# Swaps in an antibody Fv against a bacterial UPF0033 protein

The target is a bacterial UPF0033 domain-containing protein: MTTPQMDITGDVCPMTFVKVKMGLQRVPPLGTLTVRLKEEALKNVISSLKTEGHRVTNVSREEGNFLLEVTKAG

The starting Fv has a heavy chain (HC) and a light chain (LC), each numbered sequentially: VH: QVQLVQSGAEVKKPGASVKVSCKASGYPFTDHHIHWVRQAPGQGLEWMGYINPKDGKTKYNEKFKGKATMTSDTSASTAYMELSSLRSDDTAVYYCARPDDYMPGILAYWGQGTTVTVSS VL: DIVMTQSPSTLSASVGDRVTITCKASQSISIVLAWYQQKPGKAPKLLISDADTLESGVPSRFSGSGSGTEFTLTISSLQPDDFATYFCQQRLQNGVTFGQGTKLEIK

Computed backbone of the complex, before any changes:
Amino acid sequence: MTTPQMDITGDVCPMTFVKVKMGLQRVPPLGTLTVRLKEEALKNVISSLKTEGHRVTNVSREEGNFLLEVTKAG
Amino acid sequence: QVQLVQSGAEVKKPGASVKVSCKASGYPFTDHHIHWVRQAPGQGLEWMGYINPKDGKTKYNEKFKGKATMTSDTSASTAYMELSSLRSDDTAVYYCARPDDYMPGILAYWGQGTTVTVSS
Amino acid sequence: DIVMTQSPSTLSASVGDRVTITCKASQSISIVLAWYQQKPGKAPKLLISDADTLESGVPSRFSGSGSGTEFTLTISSLQPDDFATYFCQQRLQNGVTFGQGTKLEIK
Repeated sequence: MTTPQMDITGDVCPMTFVKVKMGLQRVPPLGTLTVRLKEEALKNVISSLKTEGHRVTNVSREEGNFLLEVTKAG
Repeated sequence: QVQLVQSGAEVKKPGASVKVSCKASGYPFTDHHIHWVRQAPGQGLEWMGYINPKDGKTKYNEKFKGKATMTSDTSASTAYMELSSLRSDDTAVYYCARPDDYMPGILAYWGQGTTVTVSS
Repeated sequence: DIVMTQSPSTLSASVGDRVTITCKASQSISIVLAWYQQKPGKAPKLLISDADTLESGVPSRFSGSGSGTEFTLTISSLQPDDFATYFCQQRLQNGVTFGQGTKLEIK
């Protein structure tokens, strides 16, 4: 089990992608952010990340949840 | 535009080895993994693994551990896959592929394929 | 291990037909599912990513749907260019698994 930099399993849309966007503000260009989130949040979070030009470098299934690795746009 | 150009067809005897190349262009080579996918005659697609050209790290489908070795040469923008101890059931088309810009593992760009024929 | 099962294995249809191909995952993959088209002698072509997102240049008659374990690819009005083999694909934990394929043939 990887310890994520951000855990939003306690949040619901739209707060899920709002928090991910806020977390990415602290990440340098091309830096990474790891996020734990619920399955129902994945689609909206991934869609938001793509809209802003970020990359989803990994998606892993983690007992009941998902672990997302994001690489910030350059 | 992103292009992946593979080496030409190979005919080998059982027990030999083969090294297939995949030259990438149109993007910074170390920005994306290179995946390898096998397709035996008349069969479906079978993922073999990938290499990360940035650090040389690989991930293999367990089925191909010990059979396939994936490497890359960043100065040549080229990925390689070597198959060892070839058998007739290794006869297949081997593709290299690069992920989508935003969602790794979703293979947006494909090489033309390299046919490897193993016959006794 | 996540097993991807497509149905049907072979589908015969006529130009103008509406066809549906189903892909089932042995475990939830959320929306991390792609569809590919492959014609004989050619590399696969990505049609749909993230279960329902059409790739640039793919005709609007193609659509995808589903989430979790069950996904569909639909062609609303089959054209001659659409006779091919279709594969679904998942990719969690940097592992990739394809469905066994669905061959779409002219009736």

Every structure and binding outcome here is a prediction, with no experimental measurement behind it.

## HC P104M

The binder is changed by HC P104M, and predicted binding improves greatly. In CDR-H3, proline rests against target strand residues V56 and T57. Methionine still meets T57 and makes a main-chain hydrogen bond with V56. Proline has no backbone NH to donate, so supplying one may matter as much as the new side chain. This variant becomes the reference.

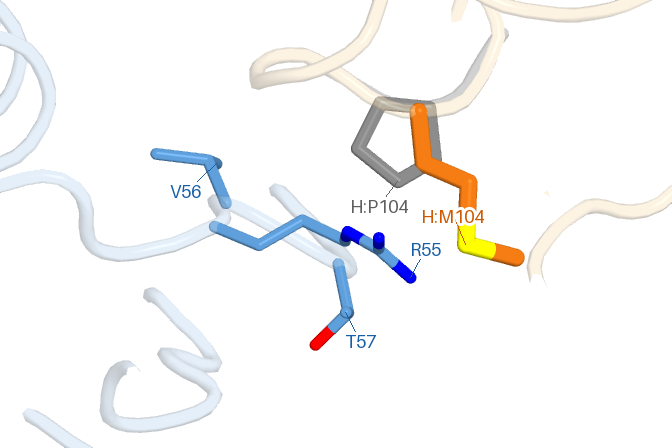
HC P104M, with the old side chain gray, the new one orange, and target R55, V56 and T57 blue. Each close-up shows one of several predicted models, with close polar atoms joined by dashes; the description keeps to bonds found in a majority of the models.

## HC Y102T

Given HC Y102T, weaker binding is expected. Both residues pair their backbone with target V56 and touch K50, but the smaller threonine loses contact with G53 in a target loop. The ring's reach appears useful in this setting, and tyrosine stays.

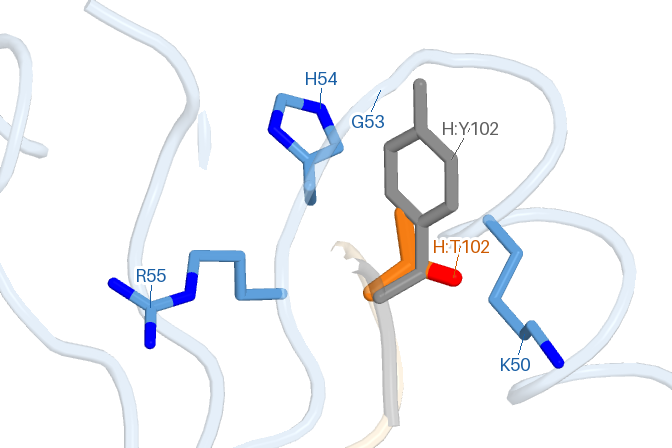
HC Y102T beside target K50, G53, H54 and R55.

## LC Q93N

With LC Q93N built in, the target is predicted to find a tighter partner. This CDR-L3 position keeps its main-chain bond with target V59 and its contact with S60. Asparagine, a methylene shorter, adds a hydrogen bond to the backbone of R61, suggesting a better-placed amide. Elsewhere, LC N94 settles against target N58, while LC S28 loses a backbone bond to target R61. The swap joins the reference.

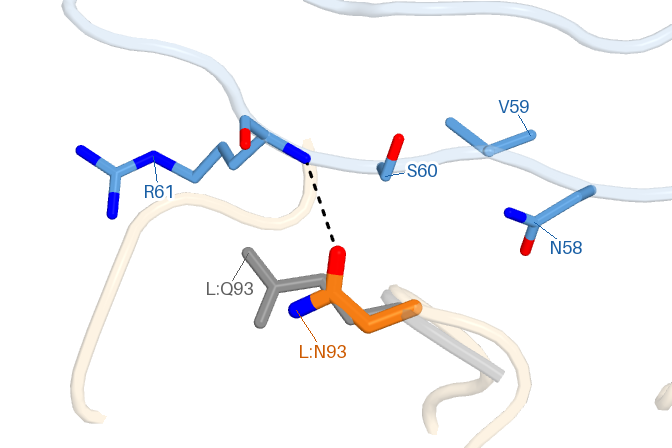
LC Q93N beside target N58, V59, S60 and R61.

## HC G105R

HC G105R is a large loss for modelled binding. This CDR-H3 glycine has no lasting target contact, whereas arginine hydrogen-bonds to target N58 and the T57 backbone. However, LC R91 and LC N94 both lose contacts with N58. The bulky newcomer may displace its neighbours, or the loop may need glycine's flexibility. Glycine is kept.

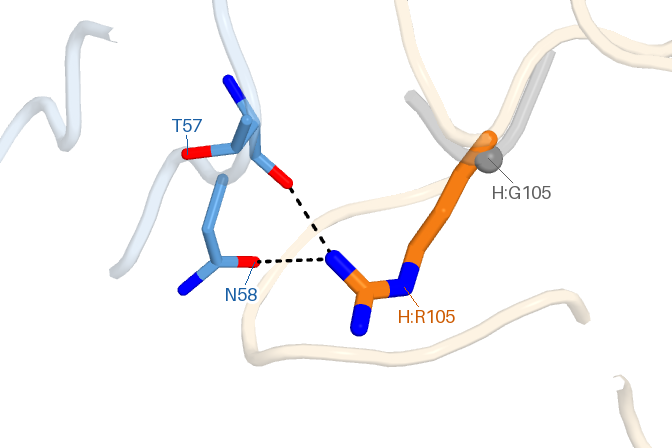
HC G105R beside target T57 and N58.

## HC Y102T with LC N93

Carrying HC Y102T, the binder is predicted to underperform the updated reference. Contact with target G53 again disappears while those with K50 and V56 survive. The light-chain improvement does not seem to make the ring dispensable, and the swap is dropped.

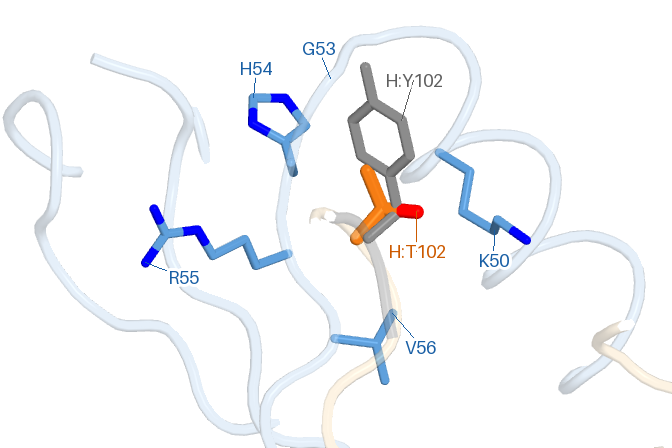
HC Y102T beside target K50, G53, H54, R55 and V56.

## LC S49Y

The framework swap LC S49Y impairs computed binding. Serine only grazes target K50, while tyrosine lies against it and forms a hydrogen bond. Meanwhile HC M103 loses its contact with that lysine, so the ring may be competing for space already in use. Serine remains.

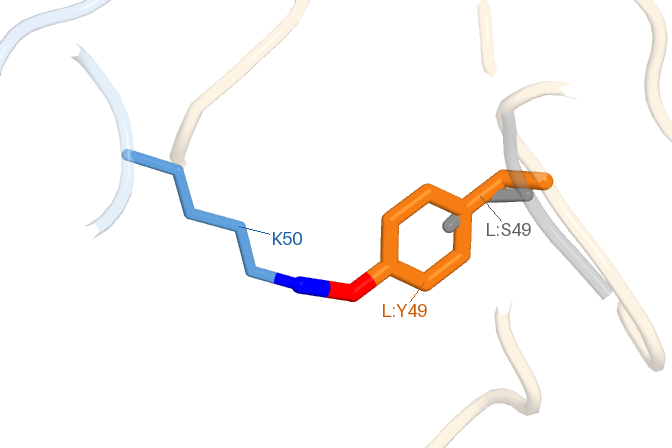
LC S49Y beside target K50.

## LC I31D

Given LC I31D, expected binding is sharply diminished. In CDR-L1, either residue touches K43 on the target helix, but aspartate forms no salt bridge with it. Lysine has a long hydrocarbon stem, which probably suits isoleucine better than an unpaired carboxylate. The reference is unchanged.

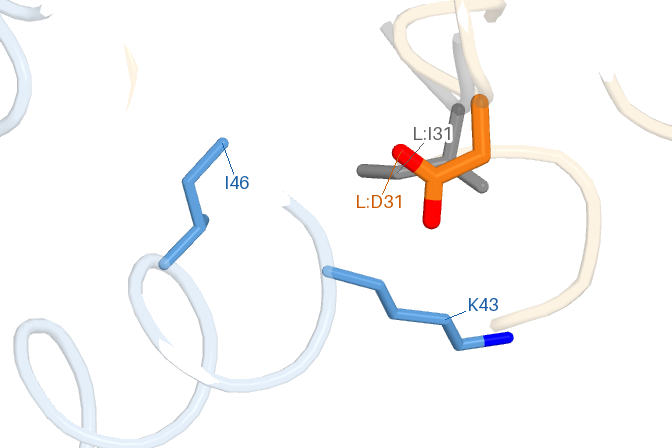
LC I31D beside target K43 and I46.

## LC N93Y

With LC N93Y, the target meets a much looser partner in the prediction. Tyrosine leans on target R61 but gives up asparagine's bonds to the V59 and R61 backbones and its contact with S60. Neighbouring LC N94 also lets go of target N58. The ring is probably too large for the loop to stay aligned with the strand, and asparagine is retained.

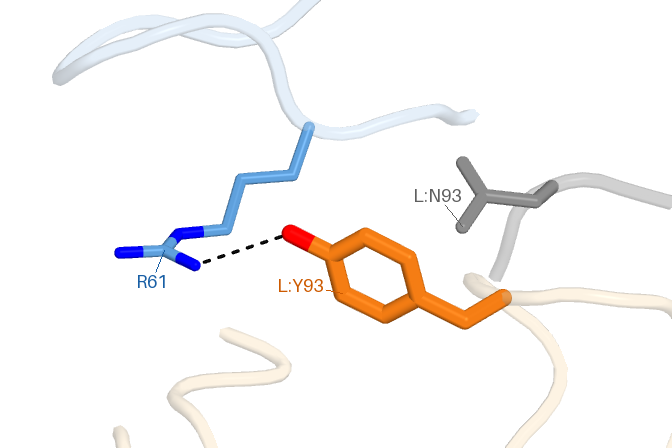
LC N93Y beside target R61, with the old binder laid onto the new pose.

## LC I31L

LC I31L is a loss for predicted binding. Leucine keeps the contact with target K43 and also reaches L42, while LC R91 loses its hydrogen bond to target N58. Since both aspartate and leucine fall short, this position seems to favor isoleucine's particular shape as well as its nonpolar character. Isoleucine stays.

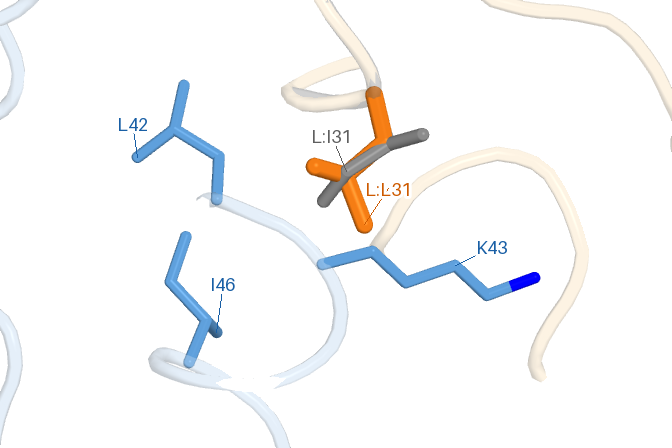
LC I31L beside target L42, K43 and I46.

## HC M103E

The variant carrying HC M103E roughly matches the reference in computed binding. This CDR-H3 methionine lies against target I46, K50 and V56. Glutamate keeps only K50, now with a salt bridge. Hydrogen bonds from LC R91 to target N58 and from LC N93 to target R61 also vanish. The charge pair may just offset these losses, and the swap is not kept.

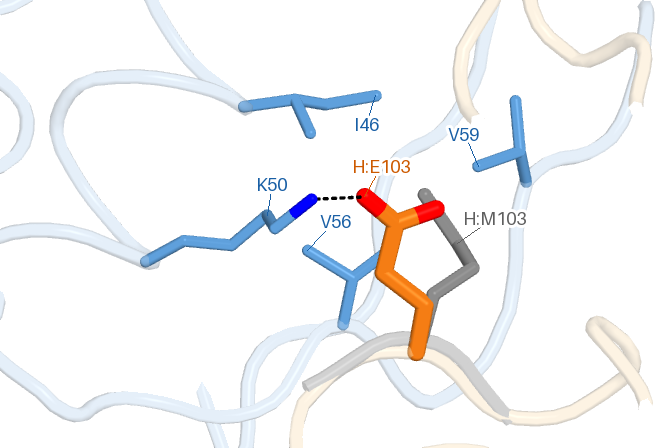
HC M103E beside target I46, K50, V56 and V59.

## LC D52F

The binder is changed by LC D52F, and a steep fall in predicted binding follows. The CDR-L2 aspartate forms a salt bridge with target K43, whereas phenylalanine merely rests against it. HC M103 also loses touch with target K50. Leaving K43 without this countercharge is the likely cost, so aspartate remains.

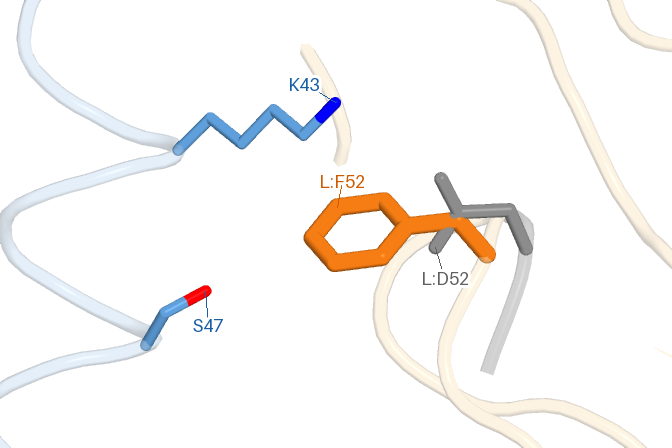
LC D52F beside target K43 and S47.

## LC Q27D

Given LC Q27D, expected binding is essentially unaltered. In the reference, this CDR-L1 glutamine only brushes target R61. Aspartate makes fuller contact and a salt bridge, but LC N93 loses its bond to the same arginine's backbone. The effects may cancel, and glutamine stays.

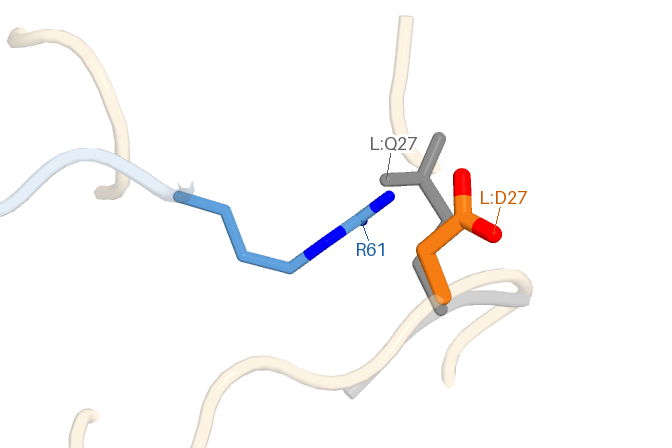
LC Q27D beside target R61.

## HC M103D

With HC M103D built in, the target is predicted to gain a tighter partner. Aspartate gives up methionine's contact with target I46 but forms a salt bridge with K50 and, unlike glutamate, still touches V56. The shorter acid may place its charge with less disturbance. The bond from LC R91 to target N58 is lost here too, so it appears dispensable. This variant becomes the reference.

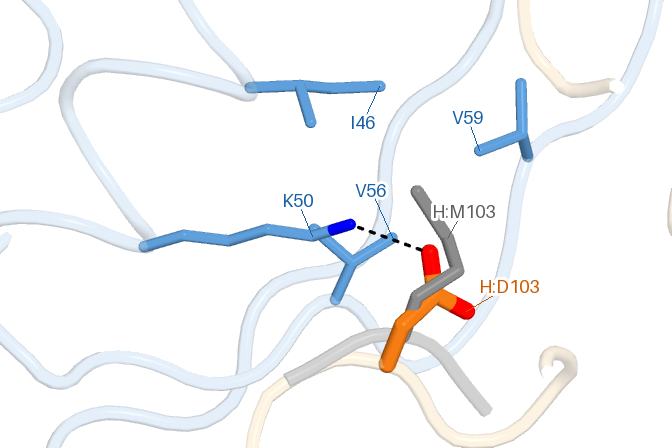
HC M103D beside target I46, K50, V56 and V59.

## LC N94R

LC N94R is about neutral for modelled binding. Arginine preserves this CDR-L3 position's backbone hydrogen bond and packing with target N58, and adds a salt bridge to E69. The contacts do not explain why no benefit follows, and asparagine is kept.

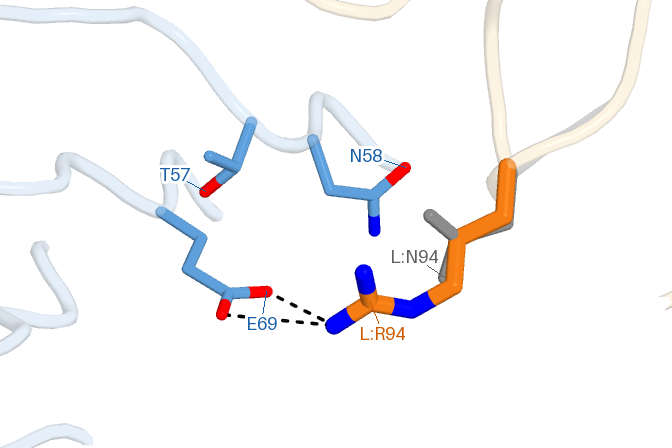
LC N94R beside target T57, N58 and E69.

## HC Y102T with HC D103

Carrying HC Y102T, the binder now roughly equals the reference in predicted binding. As before, threonine loses target G53 and holds K50 and V56, so these contacts cannot account for the milder result. Perhaps the adjacent HC D103 salt bridge steadies the loop enough that the ring matters less. Tyrosine is retained.

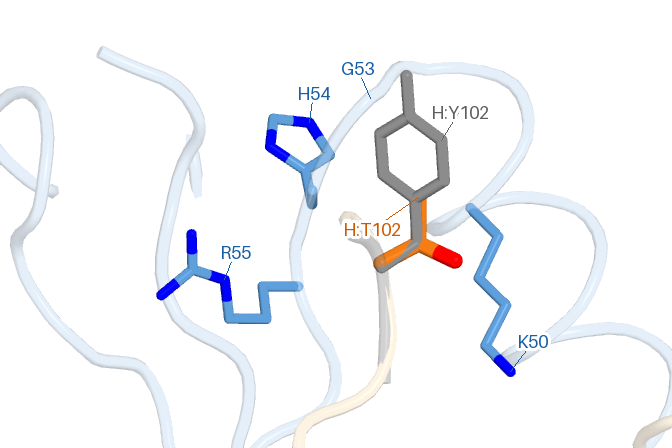
HC Y102T beside target K50, G53, H54 and R55.

## HC Y102S

The swap HC Y102S has little net effect on computed binding. Like threonine, serine misses target G53 but keeps the K50 contact and the main-chain bond with V56. With HC D103 present, a small side chain appears sufficient, though the reference does not change.

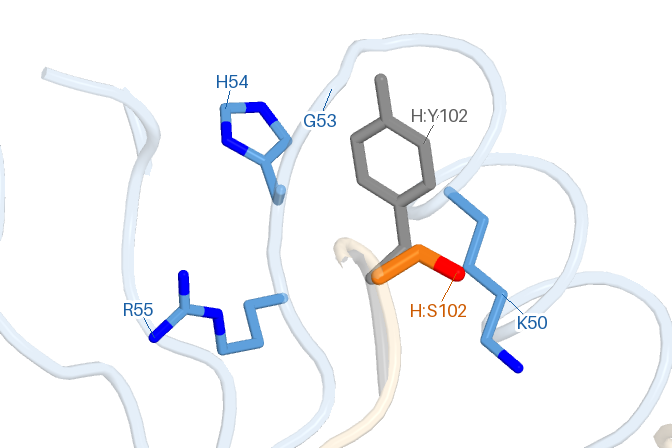
HC Y102S beside target K50, G53, H54 and R55.

## HC D31W

Given HC D31W, binding is expected to stay about the same. This CDR-H1 position bonds to target R55 through its backbone in both cases, which may explain why it tolerates such a different side chain. LC N93 gains a backbone bond to target N58 without evident benefit, and the swap is left out.

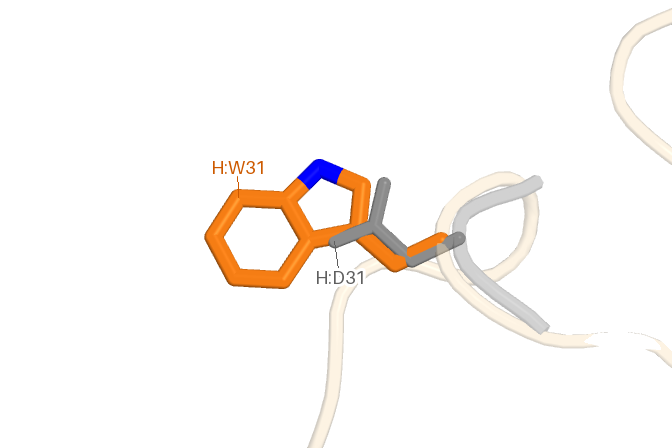
HC D31W, with no target residue close enough to be drawn.

## The final design

The best design combines HC M103D/P104M with LC Q93N. Its interface is confidently modelled, and it is predicted to bind far better than the starting Fv.

Its sequence is: VH: QVQLVQSGAEVKKPGASVKVSCKASGYPFTDHHIHWVRQAPGQGLEWMGYINPKDGKTKYNEKFKGKATMTSDTSASTAYMELSSLRSDDTAVYYCARPDDYDMGILAYWGQGTTVTVSS VL: DIVMTQSPSTLSASVGDRVTITCKASQSISIVLAWYQQKPGKAPKLLISDADTLESGVPSRFSGSGSGTEFTLTISSLQPDDFATYFCQQRLNNGVTFGQGTKLEIK

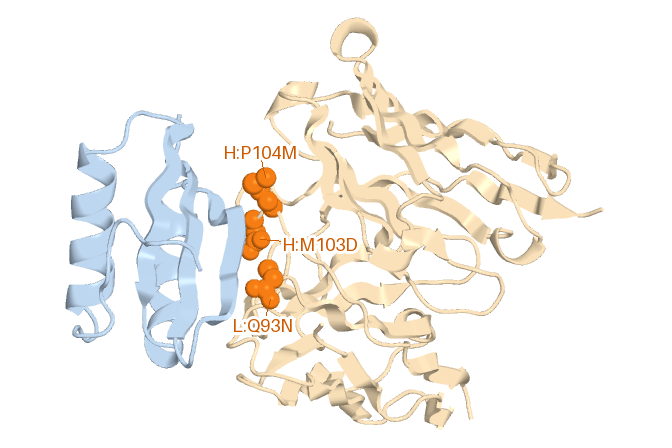
The final complex, with the target pale blue, the binder pale orange and the side chains that differ from the start as orange spheres.

## What this target wants from a binder

The predictions favor main-chain pairing with the target strand from R55 to R61. HC positions 102 and 104 bond with target V56, and LC 93 with target V59. Methionine serves better than proline at HC 104, and compact asparagine better than glutamine or tyrosine at LC 93.

On the target helix, they favor short acids facing the lysines: LC D52 for K43, and HC D103, alongside the untested LC D50, for K50. LC 31 also touches K43, but does best with isoleucine among the residues tried. Tyrosine is the safest choice at HC 102, although threonine or serine is tolerated once HC D103 is present.

The predictions argue against arginine at HC 105, aspartate or leucine at LC 31, and the aromatic swaps at LC 49, 52 and 93. Extra salt bridges from LC 27 or 94 bring no clear gain, so each new contact should be weighed against whatever it displaces.